Our starting design is a 90-residue minibinder against an RRM domain-containing protein from a Bdellovibrionales bacterium.

The target: MKVLIENLCSGVSNEDLSCLMGNLKGFVGTYLKKDKSGMSEGVGYALFETLLDGRRAILQCNGIKMHGREIKISPITEIPCSVVRGDFWR

The starting binder: QSSEEAQALTQAVFLLSQLGFSEEEEERFLRKFRRLIRRGNGRARRLFRRLRRFARRFGRAMESGEDSFEVSESEVAEIKRLARELIRLQ

Predicted structure:
């Protein structure tokens, strides 16, 4: 299950996210998104092995404080980077 | 599994999702990969090494805030083939 993490303080690192989620059943990995200016948007992504594992993680972690901010964790339905299929001329 | 490998695996699953893999196919890929790597399967490691190259390119596009990731039709076919071959390993 793919999840979206929002409302992250700018000081939150990928290691901080991994520490928060690393003991949860089915946790696979996480990474942070940067905006087009190269600054943190307070957004991250995580992956859980199963739907159930991801739902449990949301129930356990959504709304907890991380570096003084309540994080929001929700199922991701659309990945913000679309795959564009080029033609064979490229 | 290292933090970099976990990140690459996460990026690979996000890429497969954008290429049309169902949640069920993603789950099978994850479970099979983690099981085979735990057992020291060299073929699974070699297959993932090839897939990781594409996953890293996609991850860079997501991390830099790009709206799109361009791949050729031959690259799409190769990405899908690698992932499905790994799912079929014993």
């Amino acid at each position: 299950m793919k999840v979206l993490i929002e409302n992250l303080c700018s000081g939150v690192s990928n290691e901080d996210l991994s520490c928060l989620m690393g003991n949860l059943k089915g946790f696979v990995g996480t990474y942070l998104k940067k905006d087009k200016s190269g600054m943190s948007e307070g957004v991250g992504y995580a992956l859980f092995e199963t739907l159930l594992d991801g739902r449990r993680a949301i129930l356990q972690c959504n709304g907890i404080k991380m570096h003084g901010r309540e994080i929001k964790i929700s199922p991701i339905t659309e990945i913000p980077c679309s795959v564009v299929r080029g033609d064979f001329w490229r | 599994q290292s933090s970099e490998e976990a990140q690459a695996l996460t990026q690979a699953v996000f890429l497969l999702s954008q290429l049309g893999f169902s949640e069920e196919e993603e789950e099978r890929f994850l479970r099979k990969f983690r099981r085979l790597i735990r057992r020291g399967n060299g073929r699974a490691r070699r297959l993932f090494r090839r897939l990781r190259r594409f996953a890293r390119r996609f991850g860079r596009a997501m991390e830099s805030g790009e709206d799109s990731f361009e791949v050729s039709e031959s690259e799409v076919a190769e990405i899908k083939r690698l992932a499905r071959e790994l799912i079929r390993l014993q």

Every structure and every change in binding here is computed, not measured in the lab.

The binder's first helix lies across the target's sheet, setting Thr10 against target Tyr31 and Leu47, and Phe14 against target Lys2, Tyr45 and Ile79. Helix 2 adds Leu30 and several salt bridges, and helix 3 adds Phe58 and Met62. A short binder strand pairs with target Ser82 to Gly86, and helix 4 meets target Arg85. Each variant is compared with its parent, the best design so far, and only improvements are carried forward.

So if I introduce Val71→Ile, does predicted binding go down? No, it holds steady. This strand residue keeps its backbone hydrogen bonds to target Val84 and Gly86, and the larger side chain reaches target Arg85 to no evident benefit.

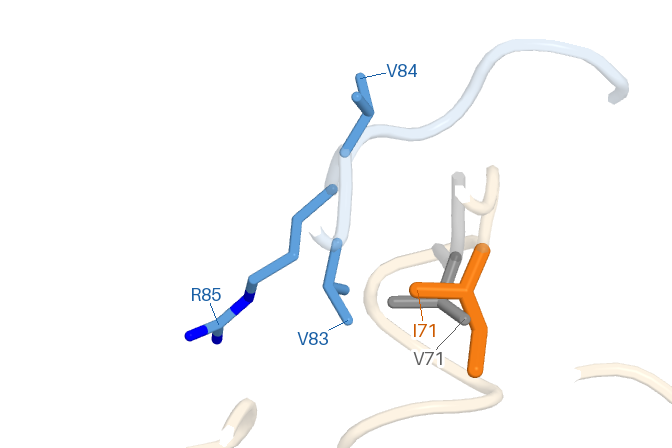
Val71→Ile, with the old side chain gray, the new one orange, and target Val83, Val84 and Arg85 blue. Throughout, dashed lines are the polar contacts of just the one model drawn; some don't hold up in repeat predictions, and the text doesn't count them.

With Glu27→Ala, Leu30→Gln and Ser64→Ala, is binding tightened or loosened? Greatly loosened, by the look of the prediction. In helix 2, Ala27 lets go of target Thr50, and where leucine touches target Val28, Leu47 and Glu49, glutamine keeps only Leu47. Position 64 stays peripheral. A polar amide probably suits that greasy patch poorly, though the substitutions are not tested separately.

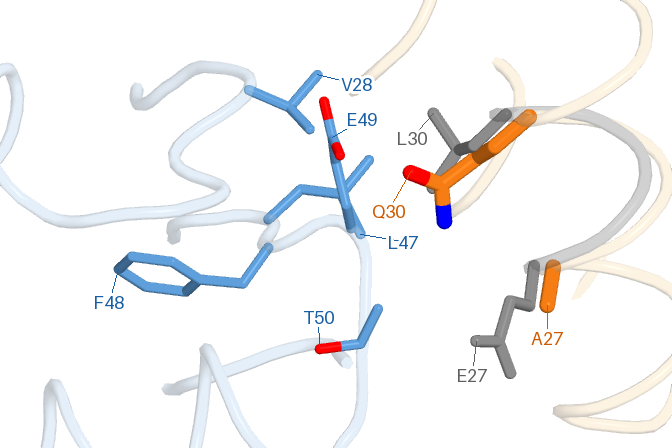
Leu30→Gln and Glu27→Ala, with target Val28, Leu47, Glu49 and Thr50.

Briefly: Ala6→Gly and predicted binding? It improves, giving us a new parent. Both residues merely graze target Val28 and Gly29 from helix 1, but binder Glu27 gains a hydrogen bond to the backbone of target Leu51. Losing the methyl may let the binder settle more comfortably.

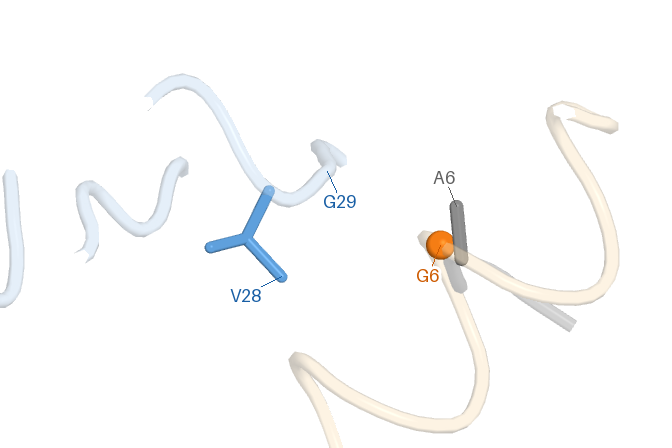
Ala6→Gly beside target Val28 and Gly29.

If I introduce Gly6→Val and Ser74→His, does predicted binding go down? Yes, it drops sharply. Neither newcomer makes much contact. Binder Glu23 gains a salt bridge to target Lys2, but Thr10, Gln18 and Glu27 lose their hydrogen bonds to the target's backbone. Branched valine may nudge helix 1 out of place, although His74 in helix 4 could share the blame.

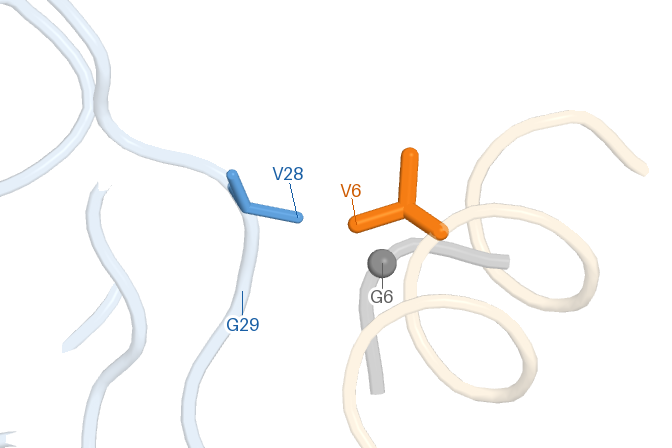
Gly6→Val beside target Val28 and Gly29.

With Val76→Ala, is modelled binding tightened or loosened? Seemingly neither. Alanine still rests against target Arg85, suggesting that this helix 4 position needs little bulk, and binder Leu19 parts from target Val83 at no apparent cost.

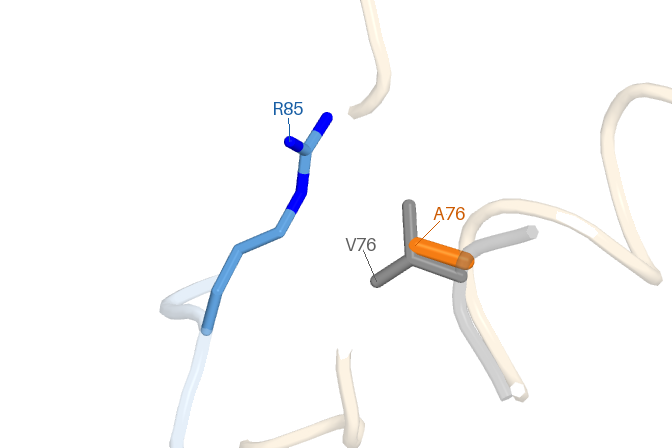
Val76→Ala beside target Arg85.

What do Thr10→Ser, Phe58→Trp and Asp67→Met do to predicted binding? They impair it badly. Serine keeps target Leu47 but loses threonine's packing against target Tyr31 and its hydrogen bond to Gly29. Trp58 trades packing against target Cys81 and Val83 for Ile79 and a bond to the Cys81 backbone, while Met67 keeps the loop's pairing. Binder Gln18 and Glu63 also lose hydrogen bonds. Threonine's methyl may help seat the helix, but this variant cannot isolate that.

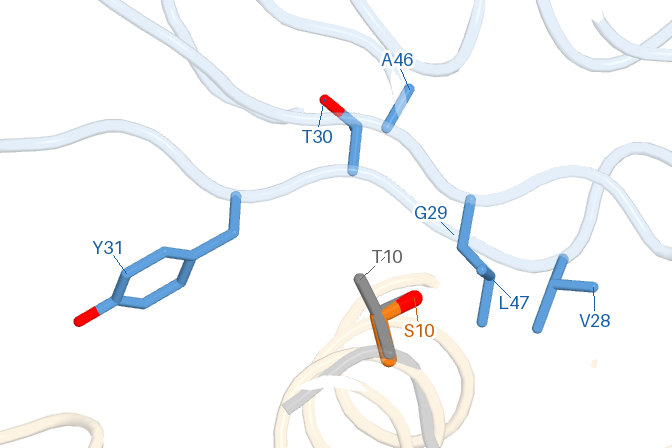
Thr10→Ser with target Gly29, Tyr31 and Leu47.

So if I introduce Leu30→Trp, does predicted binding go down? Yes, steeply. Tryptophan touches the same target residues as leucine, yet binder Thr10 loses packing against target Gly29 and Leu47, as does Ser17 against target Lys2. New polar contacts elsewhere do not compensate. The big ring plausibly props helix 1 away from the sheet.

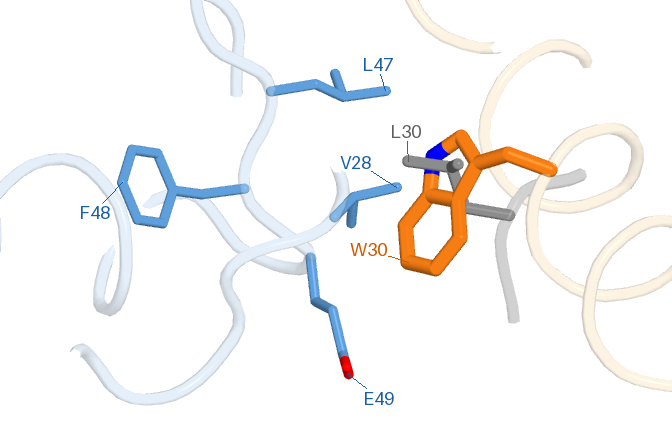
Leu30→Trp with target Val28, Leu47 and Glu49.

With Ser64→Arg, Asp67→Glu and Val71→Ile, is binding tightened or loosened? Tightened, the prediction says, and all three pass into the parent. Arg64 in helix 3 finds no lasting partner, Glu67 keeps the backbone bond to target Ser82, and Ile71 now bonds through its backbone to target Val84 and Arg85 instead of Val84 and Gly86. Ile71 alone was neutral earlier, and these contacts leave the gain unexplained.

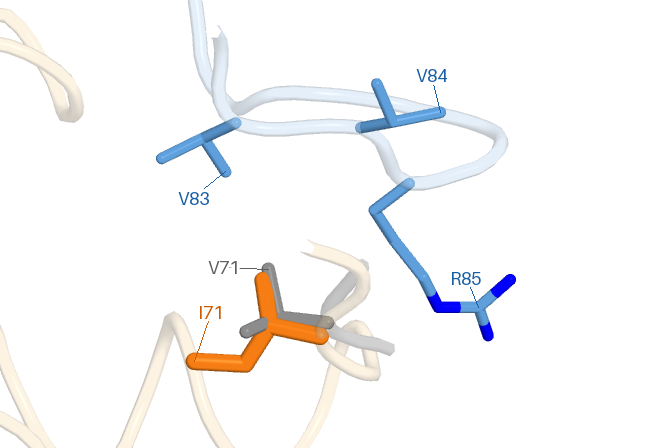
Val71→Ile with target Val83, Val84 and Arg85.

Briefly: Glu63→Arg and predicted binding? It suffers. This helix 3 residue keeps its backbone bond to target Lys34 and adds contact with Leu32, while binder Met62 loses target Pro80. A positive charge is probably less welcome beside target Lys33 and Lys34.

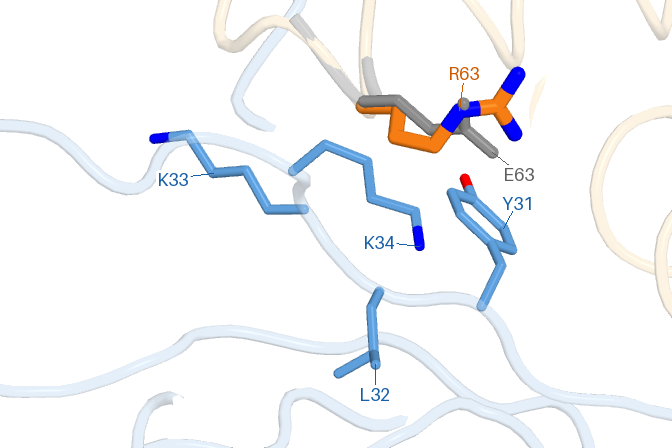
Glu63→Arg with target Leu32, Lys33 and Lys34.

If I introduce Ser17→His, Gly65→Ala and Glu67→Asp, does computed binding go down? Yes, it drops. His17 in helix 1 keeps the hydrogen bond to target Lys2 and also reaches Ile79. In the binder's loop, Ala65 only skims the target and Asp67 retains its backbone pairing. The contacts offer no clear cause.

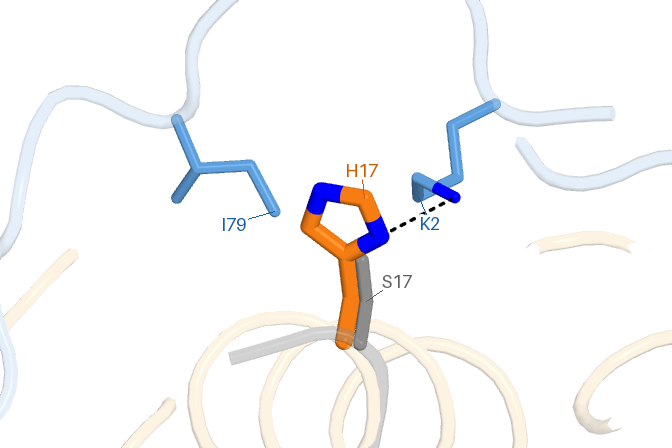
Ser17→His with target Lys2 and Ile79.

With Met62→Leu and Ser68→Thr, is binding tightened or loosened? Loosened, by the look of the model. Leucine holds target Tyr31, Tyr45 and Pro80 but loses Ile79, while Thr68 on the strand gains packing against target Val84. Methionine's longer, flexible chain may fit better, though either substitution could be responsible.

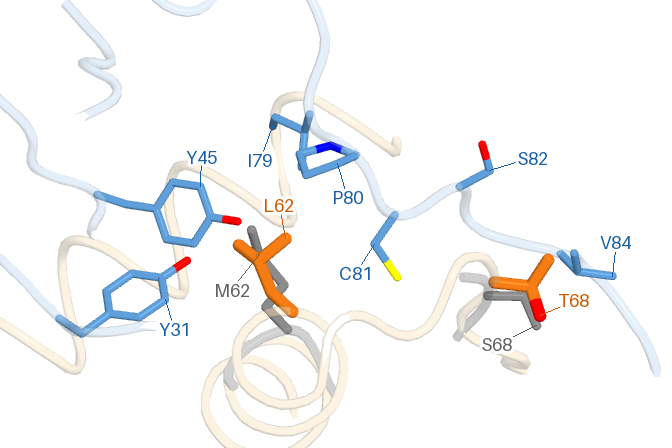
Met62→Leu and Ser68→Thr with target Tyr31, Tyr45, Ile79 and Val84.

And Glu27→His? It impairs predicted binding. Histidine exchanges packing against target Thr50 for a hydrogen bond to the Glu49 backbone, and binder Ser17 loses packing against target Lys2. A new hydrogen bond need not repay what it displaces.

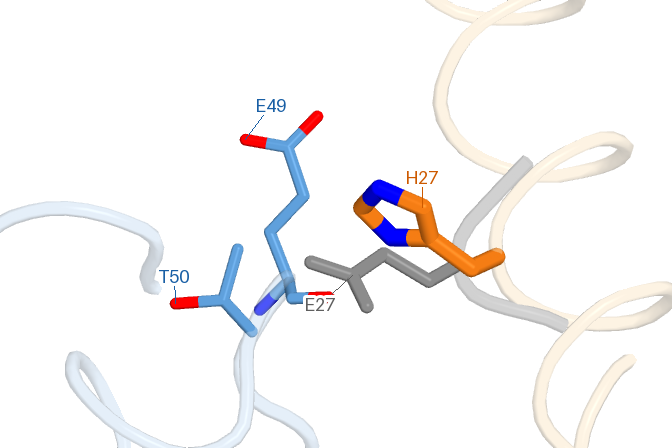
Glu27→His with target Glu49 and Thr50.

So if I introduce Ser72→Tyr, does predicted binding go down? No, it stays level. Serine hardly reaches target Arg85 from the strand, whereas tyrosine and nearby binder Glu70 both meet target Phe88. Contact near the target's end, which may be mobile, seems to buy little.

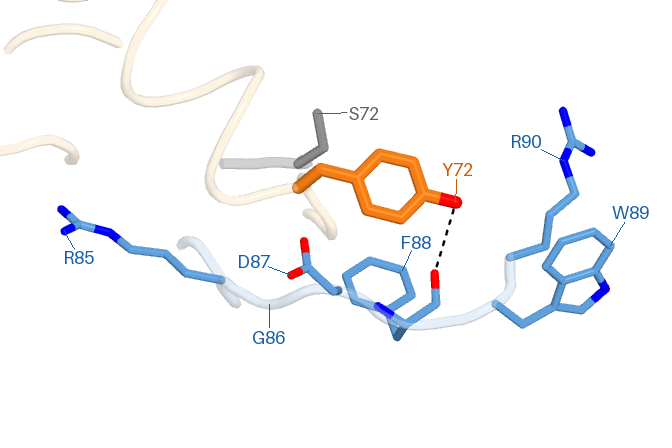
Ser72→Tyr with target Arg85 through Arg90, including Phe88.

With Gly6→Ala, is modelled binding tightened or loosened? Loosened, it appears. The restored methyl scarcely touches the target, yet binder Thr10 and Arg34 lose their hydrogen bonds to the backbones of target Gly29 and Phe27. Together with the earlier variants here, this suggests that having no side chain allows the best seating.

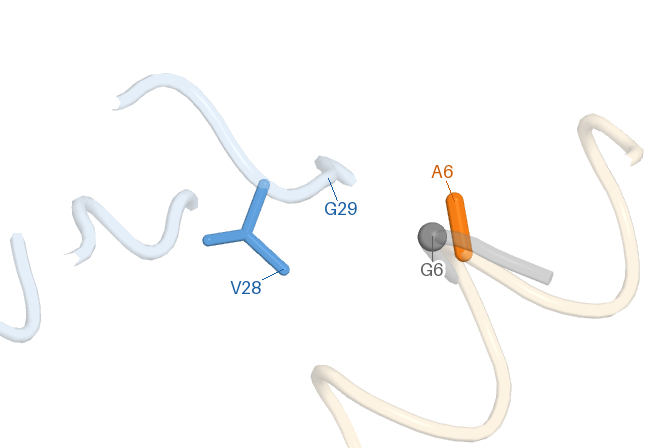
Gly6→Ala beside target Val28 and Gly29.

Briefly: Leu30→Lys plus Glu73→His, and predicted binding? Severely impaired. Lysine bonds to the backbones of target Phe48 and Glu49 but abandons Val28, and His73 in helix 4 keeps target Arg85 while losing Asp87. Binder Glu27 and Arg34 lose contacts too. Putting charge on a hydrophobic patch and removing an acid beside an arginine could both hurt.

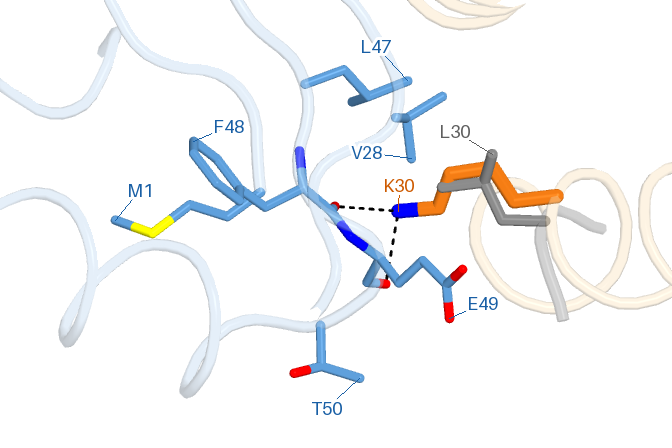
Leu30→Lys with target Val28, Leu47, Phe48 and Glu49.

If I introduce Phe14→Trp, Phe58→Leu and Phe69→Asn, does predicted binding go down? Yes, drastically. In the parent, Phe14 nestles among target Lys2, Tyr45, Ile76 and Ile79, Phe58 touches target Cys81, and Phe69 pairs with the target's strand. The variant cannot be placed reliably on the target, so we have no new contacts to interpret.

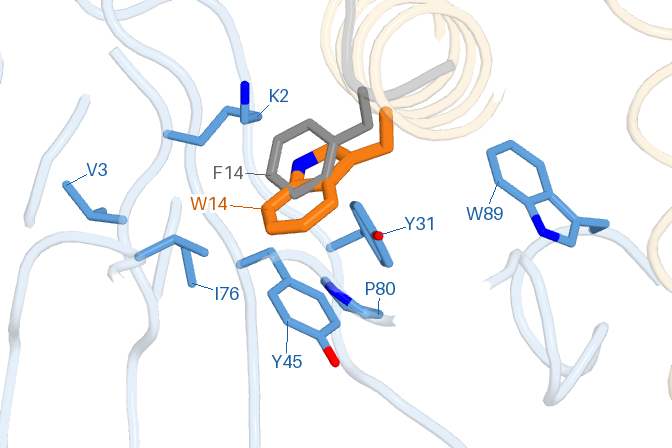
Phe14→Trp with target Lys2, Tyr45 and Ile76.

With Gln11→Lys and Phe69→Ile, is binding tightened or loosened? Tightened, according to the prediction, and this becomes the parent. Lys11 in helix 1 leans on target Tyr31 as glutamine does. Ile69 keeps the backbone pairing and adds packing against target Cys81 and Val83, while binder Phe58 and Met62 extend their contacts nearby. Isoleucine favors strands and may help this hydrophobic cluster close up, but the gain belongs to the pair.

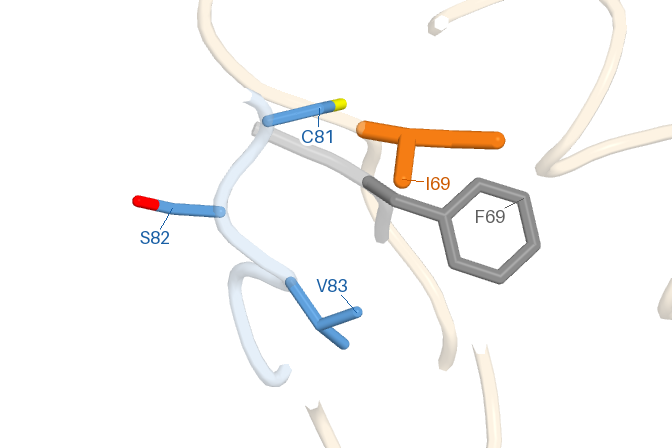
Phe69→Ile with target Cys81, Ser82 and Val83.

Briefly: Gln7→Phe and predicted binding? Much weaker. Glutamine in helix 1 lies against target Tyr31, whereas phenylalanine leaves it and only brushes the neighboring surface. Binder Met62 also loses target Cys81. The rigid ring apparently finds no pocket here.

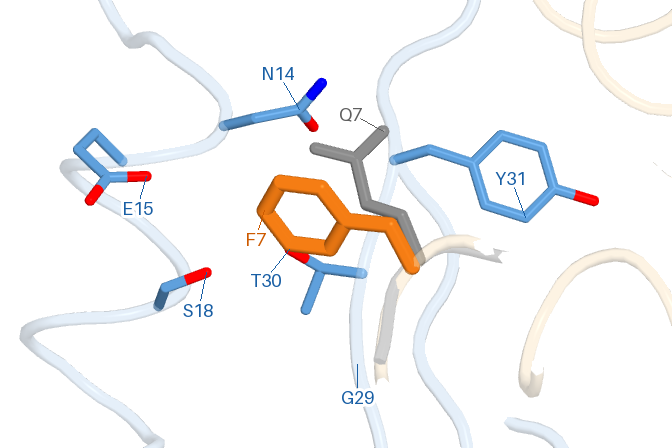
Gln7→Phe with target Ser18, Gly29, Thr30 and Tyr31.

The best design therefore carries Ala6→Gly, Gln11→Lys, Ser64→Arg, Asp67→Glu, Phe69→Ile and Val71→Ile. Its interface is confidently modelled, and it is predicted to bind far better than the starting design.

Its sequence: QSSEEGQALTKAVFLLSQLGFSEEEEERFLRKFRRLIRRGNGRARRLFRRLRRFARRFGRAMERGEESIEISESEVAEIKRLARELIRLQ

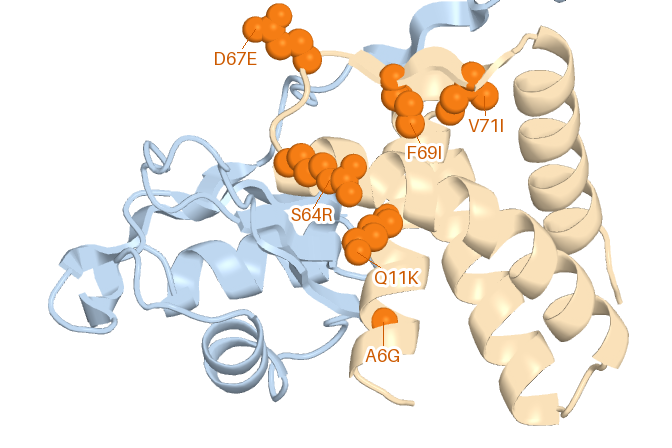
The final complex, with the target pale blue, the binder pale orange, and side chains that differ from the start as orange spheres.

What, then, does this target want? The predictions favor a close fit over its Val28, Gly29, Tyr31 and Leu47, supplied by binder Gly6, Gln7, Thr10 and a medium-sized hydrophobic Leu30. They also favor a hydrophobic cluster of binder Phe14, Phe58, Met62 and Ile69 over target Tyr45, Ile79, Cys81 and Val83, next to backbone pairing with target Ser82 and Val84. Around the rim, the best design keeps acids near target Lys2, Lys34 and Arg85. Several of these preferences rest on grouped substitutions or on contacts alone.

The predictions argue against a side chain at binder position 6, an aromatic ring at 7 or 30, histidine at 27, arginine at 63 and, less certainly, a polar residue at 30. Preserving how the helices sit appears to matter more than adding contacts at the edge.